The binder covered a mixed surface on the Streptococcus pneumoniae protein phosphatase PhpP: a cluster of aspartates, the loops around it and a neighboring helix bearing leucines. Every statement here about structure or binding comes from computation, not experiment.

Target sequence: MEISLLTDVGQKRTNNQDYVNHYVNRAGRTMIILADGMGGHRAGNIASEMAVTDLGVAWVDTQIDTVNEVREWFAHYLEIENQKIHQLGQDEAYRGMGTTLEVLAIIDNQAIYAHIGDSRIGLIRGEEYHQLTSDHSLVNELLKAGQLTPEEAEAHPQKNIITQSIGQKDEIQPDFGTVILESGDYLLLDSDGLTNMISGSEIRDIVTSDIPLADKTETLVRFANNAGGLDNITVALVSMNEEDAE

Starting minibinder, 72 residues: GPRVEVEIPIPLATPERNADIAREFREAGNTIVEQPDDRVLLVKVVATDKRDPDVMDDMYALRLALKLVRAQ

Backbone model:
């Protein structure tokens, strides 16, 4: 298993409110955490860095090595982080403080993830890109509630309105999932600065190309910047190989 | 950043529930709630920029409206 992380401020923003890192616990299990910060005046970069660092440091001290333990750990620690960031956001200097969160742990041949917001986790397998997460957006929530048809959702003028984040005053409702990994799979975590600029087929073509993993992440960011770079661009790319299946 | 009008239809069942709904949206602080007919509450003015300091209040108002839609 190989991992490449990259973050870039983009072409239009003056600061980067995204944060990404990876951590290994005492059982040797890798966790990858990506956050897209929100709120005015640096509140967002405090929130994103805090969420990633708090969860990552807590993970490092664990002996967790089963899917069920990971799921319980996610449910517990994500809500603790939500309440902490919400309390800090009560200070006027940090008003609007919050962050999206993508958290992914790898246990043998399984990826276990938690998702809040409109950042994404995807699987690239063969010639296909599959988004594993569903965006916590107004359009998707109305679609799931039966208030929009798929055609109305696609034509909606405000597809980017987010409905959940870490730091909200009410209890978070994270999405949890698992996927069984195969040799040659890639996992991609990204902020919307990538996926608003380049398509799933462009992502697939770059990720499946015969270049080093670090060059894939650099190329993803470069293509997003060339397409406009309208927001911060953050990616984490995980490559699964034959040895990881053992 | 830019703000938009979002229409979320909410079933109106009893006078007590309507008053509770109106109170909750007023307490959210950043939305204007209208009732254009007996069956619809209209949530107005939602920040679309995540860096707007009102974004968390607007998101709360949206979650409140979505919860009511699901409750039917």
């Amino acid at each position: 298993m190989e991992i490449s992380l990259l973050t870039d401020v983009g072409q239009k923003r003056t600061n980067n409110q995204d944060y990404v890192n990876h951590y290994v616990n005492r059982a040797g299990r890798t966790m990858i955490i990506l956050a897209d910060g929100m709120g005015g005046h640096r509140a967002g970069n405090i929130a994103s860095e805090m969420a990633v660092t708090d969860l990552g440091v807590a993970w490092v001290d664990t002996q967790i090595d089963t899917v069920n333990e990971v799921r319980e750990w996610f449910a517990h620690y994500l809500e603790i982080e939500n309440q902490k960031i919400h309390q800090l956001g009560q200070d006027e200097a940090y008003r609007g403080m919050g962050t999206t969160l993508e958290v992914l742990a790898i246990i043998d041949n399984q990826a276990i993830y938690a998702h809040i917001g409109d950042s994404r986790i995807g699987l690239i397998r063969g010639e296909e890109y599959h988004q594993l997460t569903s965006d916590h957006s107004l359009v998707n929530e109305l679609l799931k509630a039966g208030q929009l048809t798929p055609e109305e959702a696609e034509a909606h003028p405000q597809k980017n309105i987010i409905t959940q984040s870490i730091g909200q005053k009410d209890e978070i409702q994270p999405d949890f999932g698992t996927v069984i990994l195969e040799s040659g799979d890639y996992l991609l975590l990204d902020s919307d600065g990538l996926t608003n600029m380049i398509s799933g087929s462009e992502i697939r073509d770059i990720v499946t190309s015969d270049i080093p993993l670090a060059d894939k992440t650099e190329t993803l960011v470069r293509f997003a910047n060339n397409a406009g770079g309208l927001d911060n661009i953050t990616v984490a790319l995980v490559s699964m190989n034959e040895e990881d299946a053992e | 950043g830019p703000r938009v009008e979002v229409e979320i239809p909410i079933p109106l069942a009893t006078p007590e529930r309507n008053a509770d709904i109106a109170r909750e949206f007023r307490e959210a602080g950043n939305t204007i709630v209208e009732q254009p007919d007996d069956r619809v509450l209209l949530v107005k003015v939602v920040a679309t920029d995540k860096r707007d300091p009102d974004v968390m209040d607007d998101m709360y108002a949206l979650r409140l409206a979505l919860k009511l839609v699901r409750a039917q």

The binder met this surface mainly through strand 1, helix 3 and the loop leading into that helix. Each step altered the parent sequence, meaning the best design up to that point. Residues belong to the binder unless assigned to the target.

## Step 1: Positions 19 and 30

Under Ala19Pro and Asn30Ala, the interface was predicted to become far weaker, and the pair was dropped. Neither site, in helix 2 and the following loop, steadily touched the target before or after. Elsewhere, Lys50 lost its backbone hydrogen bond to target Gly39 while Thr48 gained one to target Ile162, an exchange that did not explain so large a decline.

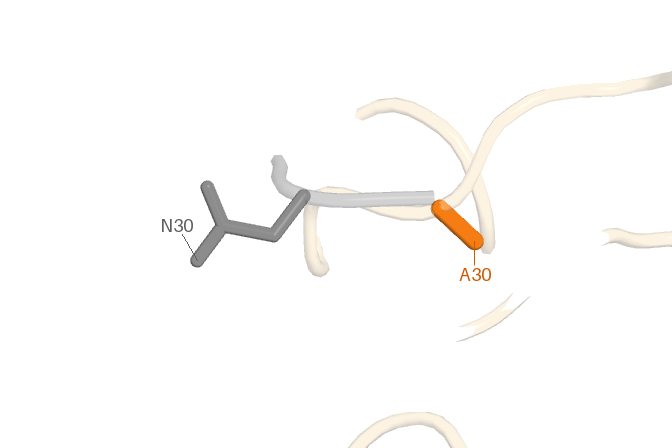
Asn30Ala, with the old binder overlaid on the new pose, the old side chain gray and the new orange; target residues, blue in other close-ups, are out of range. Dashes in these pictures mark polar contacts in a single prediction; the description keeps to bonds found in a majority of the models.

## Step 2: Charged residues of helix 2

For Glu24Asp with Arg26Glu, the computed verdict was probably unfavorable, so the parent sequence stood. One substitution shortened an acid and the other reversed a charge, both away from the interface. Met56 lost its packing against target Gly167 and Gln168, possibly an indirect effect.

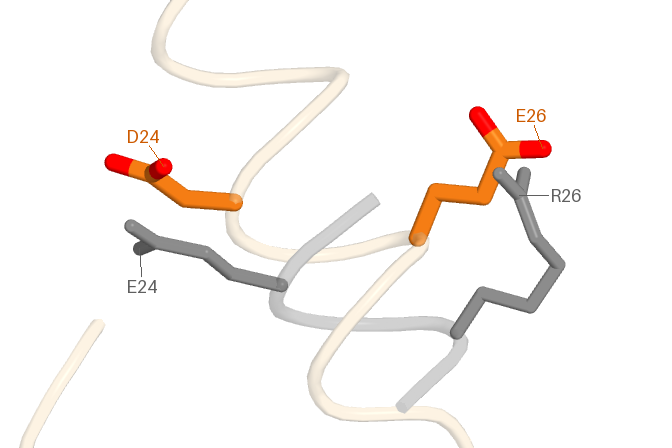
Glu24Asp and Arg26Glu, with no target residue nearby.

## Step 3: Along helix 3

When Val55Leu, Met59Thr, Leu62Phe and Arg63Ser were introduced, predicted binding weakened greatly, and the set was discarded. Val55 and Leu62 had only grazed the target, but Met59 had lain against target residues Ile162 to Ser165. Arg63 had hydrogen-bonded to target Thr163 and Gln168 and formed a salt bridge with target Asp170. The variant could not be placed reliably. Threonine and serine plausibly lacked the reach for those contacts, though no substitution was tested alone.

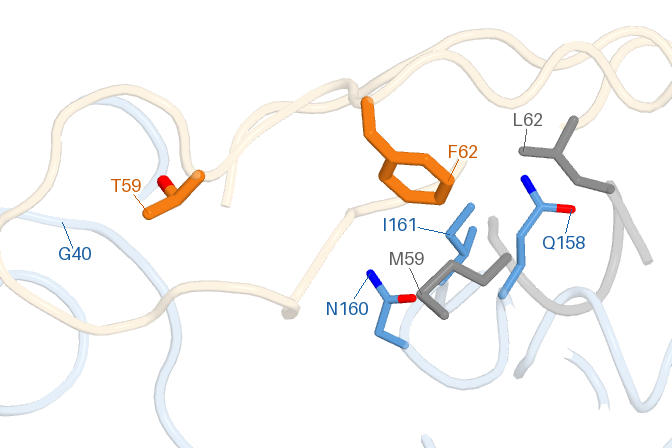
Met59Thr and Leu62Phe near target Gly40, Gln158, Asn160 and Ile161, with the old binder overlaid on the new pose.

## Step 4: Positions 53 and 59

The binder bearing Pro53Ala and Met59His probably underperformed the parent sequence in the predictions and was not kept. Loop residue 53 stopped resting on target Arg95. His59 traded methionine's broad packing for a hydrogen bond to the backbone of target Ile162, and the binder shifted. A flexible, nonpolar side chain may fit that stretch better than a polar ring.

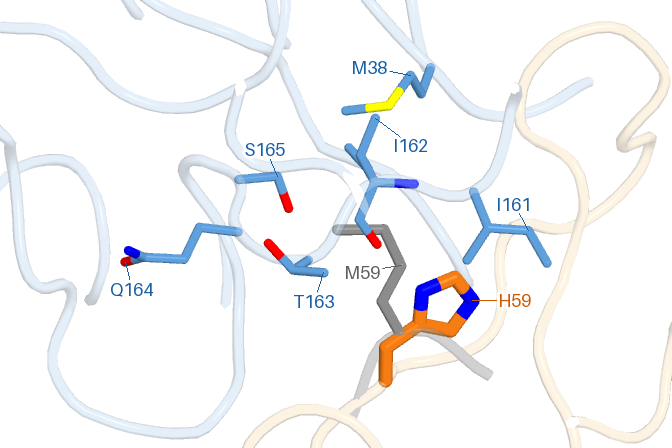
Met59His beside target Met38 and Ile161 to Ser165.

## Step 5: Helix 2 and strands 2 and 3

Ala19Pro, Glu24Asp, Thr31Ser and Arg39Met made for a tighter predicted binder, which became the parent sequence. None of these positions held a steady target contact in either form. However, Pro9 gained a backbone hydrogen bond to target Gln147, and Leu62 settled against target Leu138, suggesting a subtle change in how the scaffold sat.

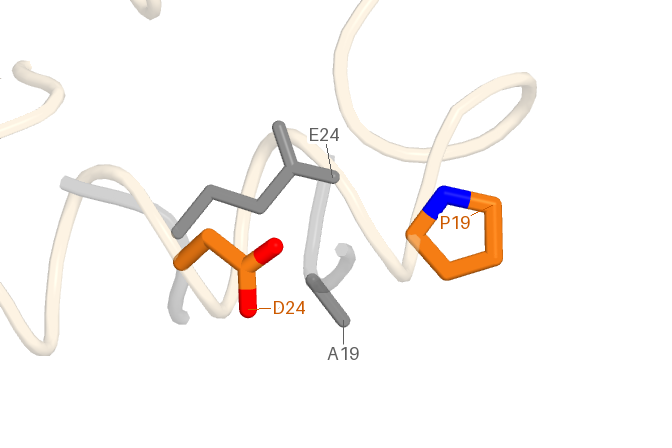
Ala19Pro and Glu24Asp, with the old binder overlaid on the new pose and no target residue in range.

## Step 6: Positions 26 and 37

With Arg26Glu and Asp37Gly, the design was expected to bind about as well as before, and neither was retained. Both sites, in helix 2 and a loop, stayed off the interface. Met59 gained contact with target Met38, while Pro53 left target Arg95.

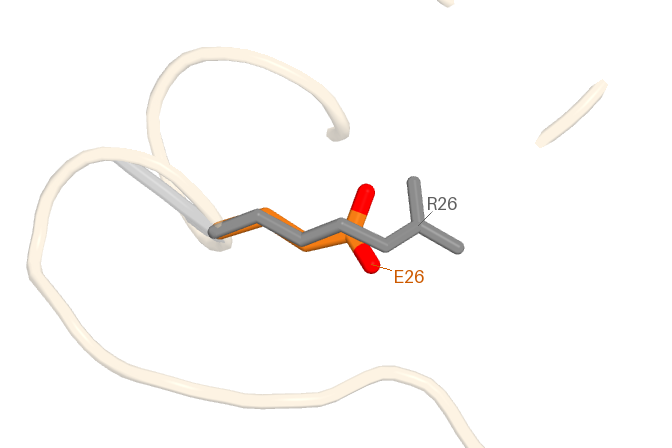
Arg26Glu, with no target residue close enough to draw.

## Step 7: The interface loop and helix 3

Under Lys50Phe, Arg51Tyr, Met59Leu and Val69Ser, the modelled interface became far weaker, and the parent sequence remained. Lys50 had formed salt bridges with target Asp36, Asp118 and Asp192, and Arg51 had hydrogen-bonded to target Asn15 and Asn232. No dependable pose emerged for the variant. Phenylalanine cannot offset a cluster of negative charges, making it a likely culprit, but packing by Met59 on target Ile162 to Ser165 and by Val69 on target Gln147 was also at stake.

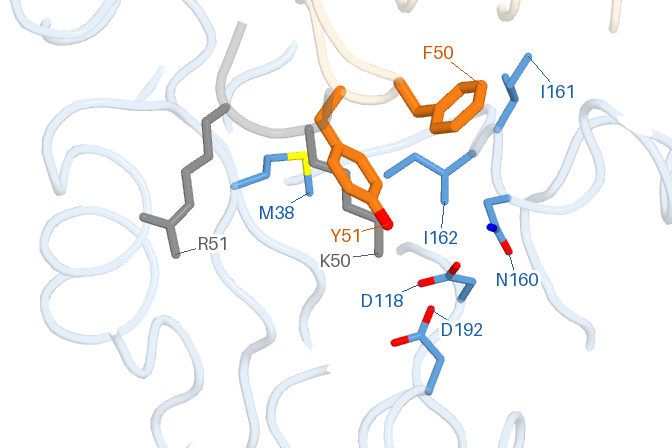
Arg51Tyr and Lys50Phe near target Met38, Asp118, Ile162 and Asp192, with the old binder overlaid on the new pose.

## Step 8: Helix 1 and strand 3

For Thr14Val with Leu41Lys, the predicted verdict was strongly favorable, and both were carried forward. Neither position engaged the target before or after. New packing appeared elsewhere: Ile8 on target Gln147, Val46 on target Ile161 and Val69 on target Leu142. A closer fit of these nonpolar side chains may have contributed, though its link to either substitution was unclear.

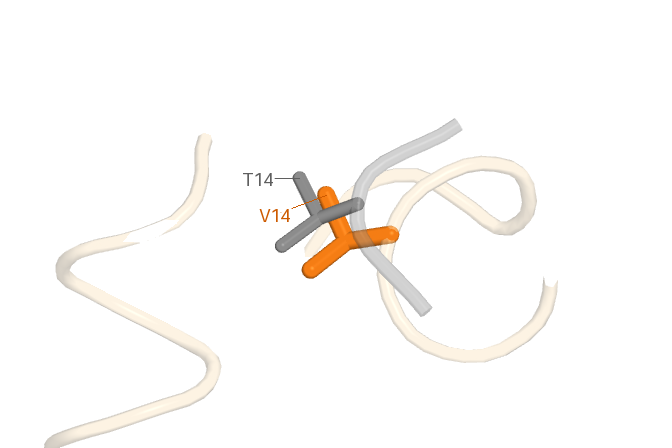
Thr14Val, with no target residue nearby.

## Step 9: Positions 26 and 37 revisited

When Arg26Glu and Asp37Gly entered the new parent sequence, computed binding again stayed about the same, and they were left out. Both remained clear of the target. Lys50 exchanged its salt bridge to target Asp118 for one to target Asp231, preserving its acidic surroundings.

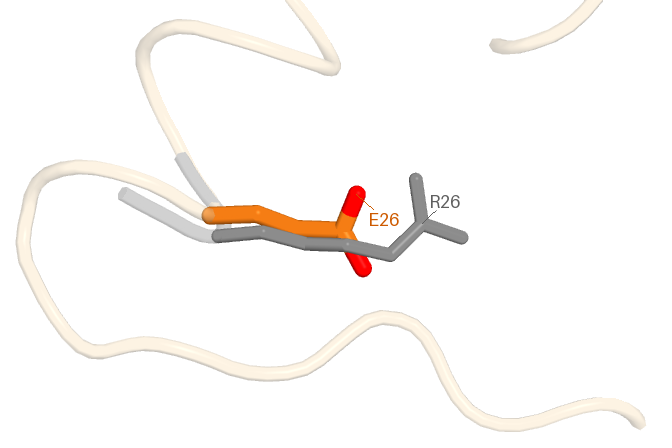
Arg26Glu, with no target residue in range.

## Step 10: Two strands and the interface loop

The binder bearing Pro9Thr, Val46Leu, Arg51Gln and Pro53Gln fell far short of the parent sequence in predicted binding and was set aside. Leu46 kept valine's contact with target Ile161, but Thr9 lost the backbone hydrogen bond to target Gln147. Gln51 gave up arginine's hydrogen bonds to target Asn15 and Asn232, and Gln53 only brushed target Arg95, where proline had packed. These losses may have added up.

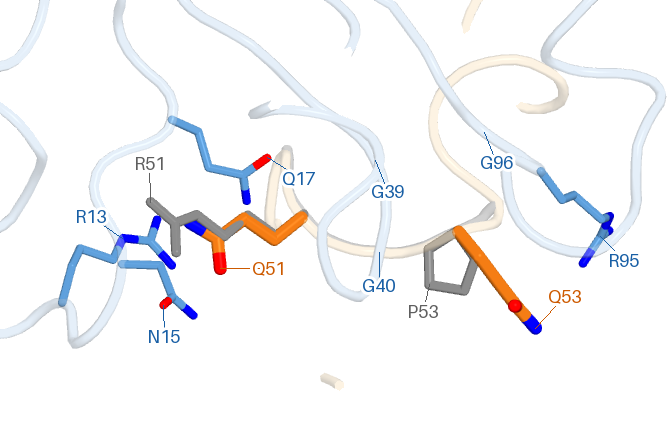
Arg51Gln and Pro53Gln among target Arg13, Asn15, Gln17, Gly40 and Arg95.

## Step 11: Helices 1 and 2

Pro15Ala and Arg26Glu left the modelled binder neither tighter nor looser, so the parent sequence was unchanged. Neither site made steady contact with the target. Pro53 gained a backbone hydrogen bond to target Arg95, while Ile8 drew away from target Leu142 and Gln147.

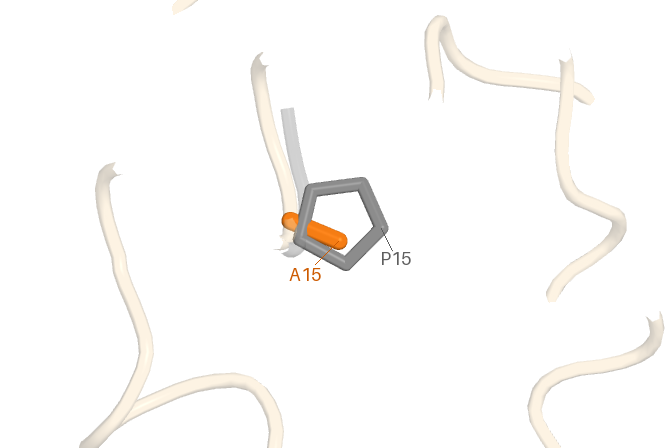
Pro15Ala, with no target residue close enough to draw.

## Step 12: Positions 6 and 51

As for Val6Ile and Arg51Gln, predicted binding ended up about level, and the pair was not adopted. In strand 1, the larger Ile6 kept target Leu138 and also reached target Ile161. Gln51 again lost the bonds to target Asn15 and Asn232, but hydrogen-bonded to target Arg13, where arginine had faced a like charge. Either gain could have compensated, which suggests that Arg51Gln alone did not account for step 10.

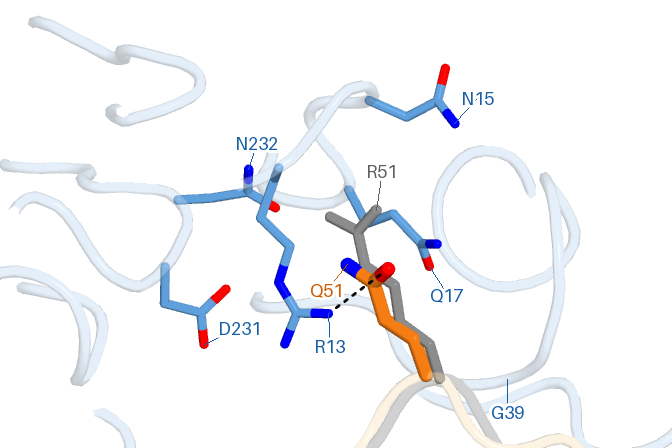
Arg51Gln among target Arg13, Asn15, Gln17 and Asn232.

## Step 13: Positions 15 and 30

Under Pro15Ala and Asn30Ala, the computed interface became slightly stronger, and both joined the parent sequence. These sites, in helix 1 and a loop, lay off the interface. The contacts did not explain the gain, since some packing was lost, including that of Val46 on target Ile161.

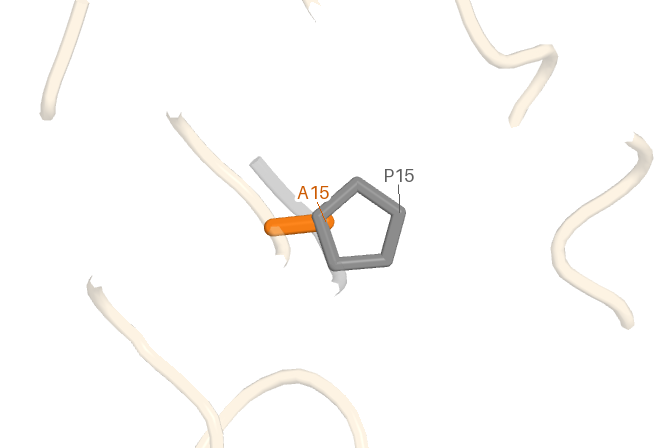
Pro15Ala, with no target residue nearby.

## Step 14: Positions 49, 50, 56 and 63

For Asp49Ser, Lys50Leu, Met56Asn and Arg63Ser, the predicted verdict was unfavorable, and none was kept. Ser49 lost the salt bridge to target Arg13. Leu50 retained the backbone hydrogen bond to target Gly39 but could not pair with the aspartates. In helix 3, Asn56 exchanged packing on target Gly167 and Gln168 for hydrogen bonds to the backbone of target Gly96 and Met97, while Ser63 scarcely reached target Asp170. The lost charge pairs were a plausible cause.

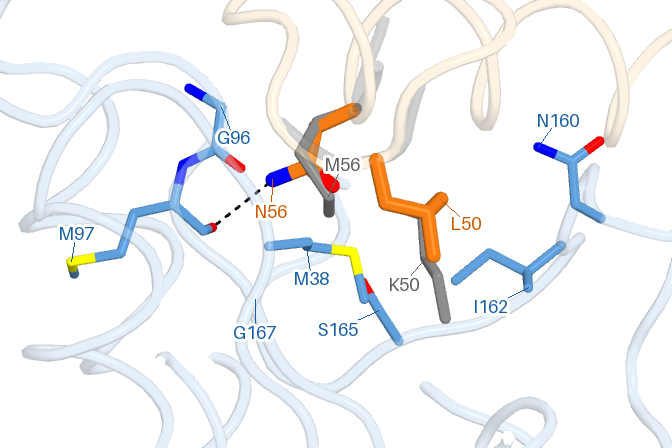
Met56Asn and Lys50Leu near target Met38, Gly96, Met97, Ile162 and Gly167.

## The resulting design

The best design came from step 13 and was predicted to bind far better than the starting binder. It carried Thr14Val, Pro15Ala, Ala19Pro, Glu24Asp, Asn30Ala, Thr31Ser, Arg39Met and Leu41Lys.

Final sequence: GPRVEVEIPIPLAVAERNPDIARDFREAGASIVEQPDDMVKLVKVVATDKRDPDVMDDMYALRLALKLVRAQ

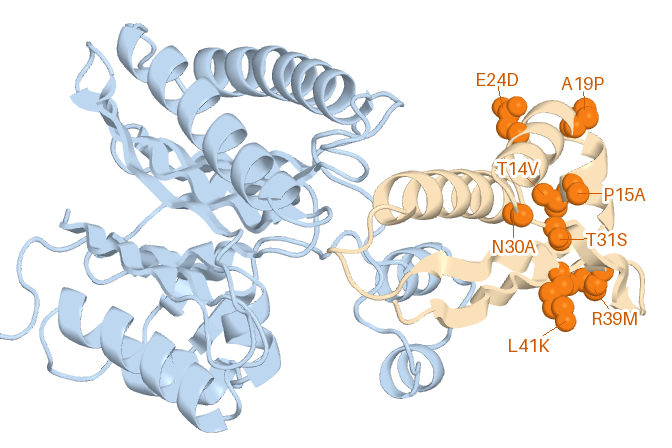
The final complex, with the target pale blue, the binder pale orange and the substituted side chains as orange spheres.

## What the predictions favored

Every retained substitution lay off the interface, and context mattered: Ala19Pro and Asn30Ala fared badly together in step 1, yet both ended up in the final design.

At the interface, the predictions favored complementary charges: Lys50 at the target's aspartate cluster, Asp49 at target Arg13 and Arg63 at target Asp170. They also favored flexible, nonpolar methionines at 56 and 59, proline at 53, and a hydrogen-bonding side chain at 51, either arginine or, alongside Ile6, glutamine. Aliphatic residues at 6, 8, 66 and 69 covered target Leu138 and Leu142. Although these positions were never varied singly, the predictions argued against aromatic replacements at 50 and 51, removing the charge at 50, and putting short polar residues in place of the long side chains of helix 3.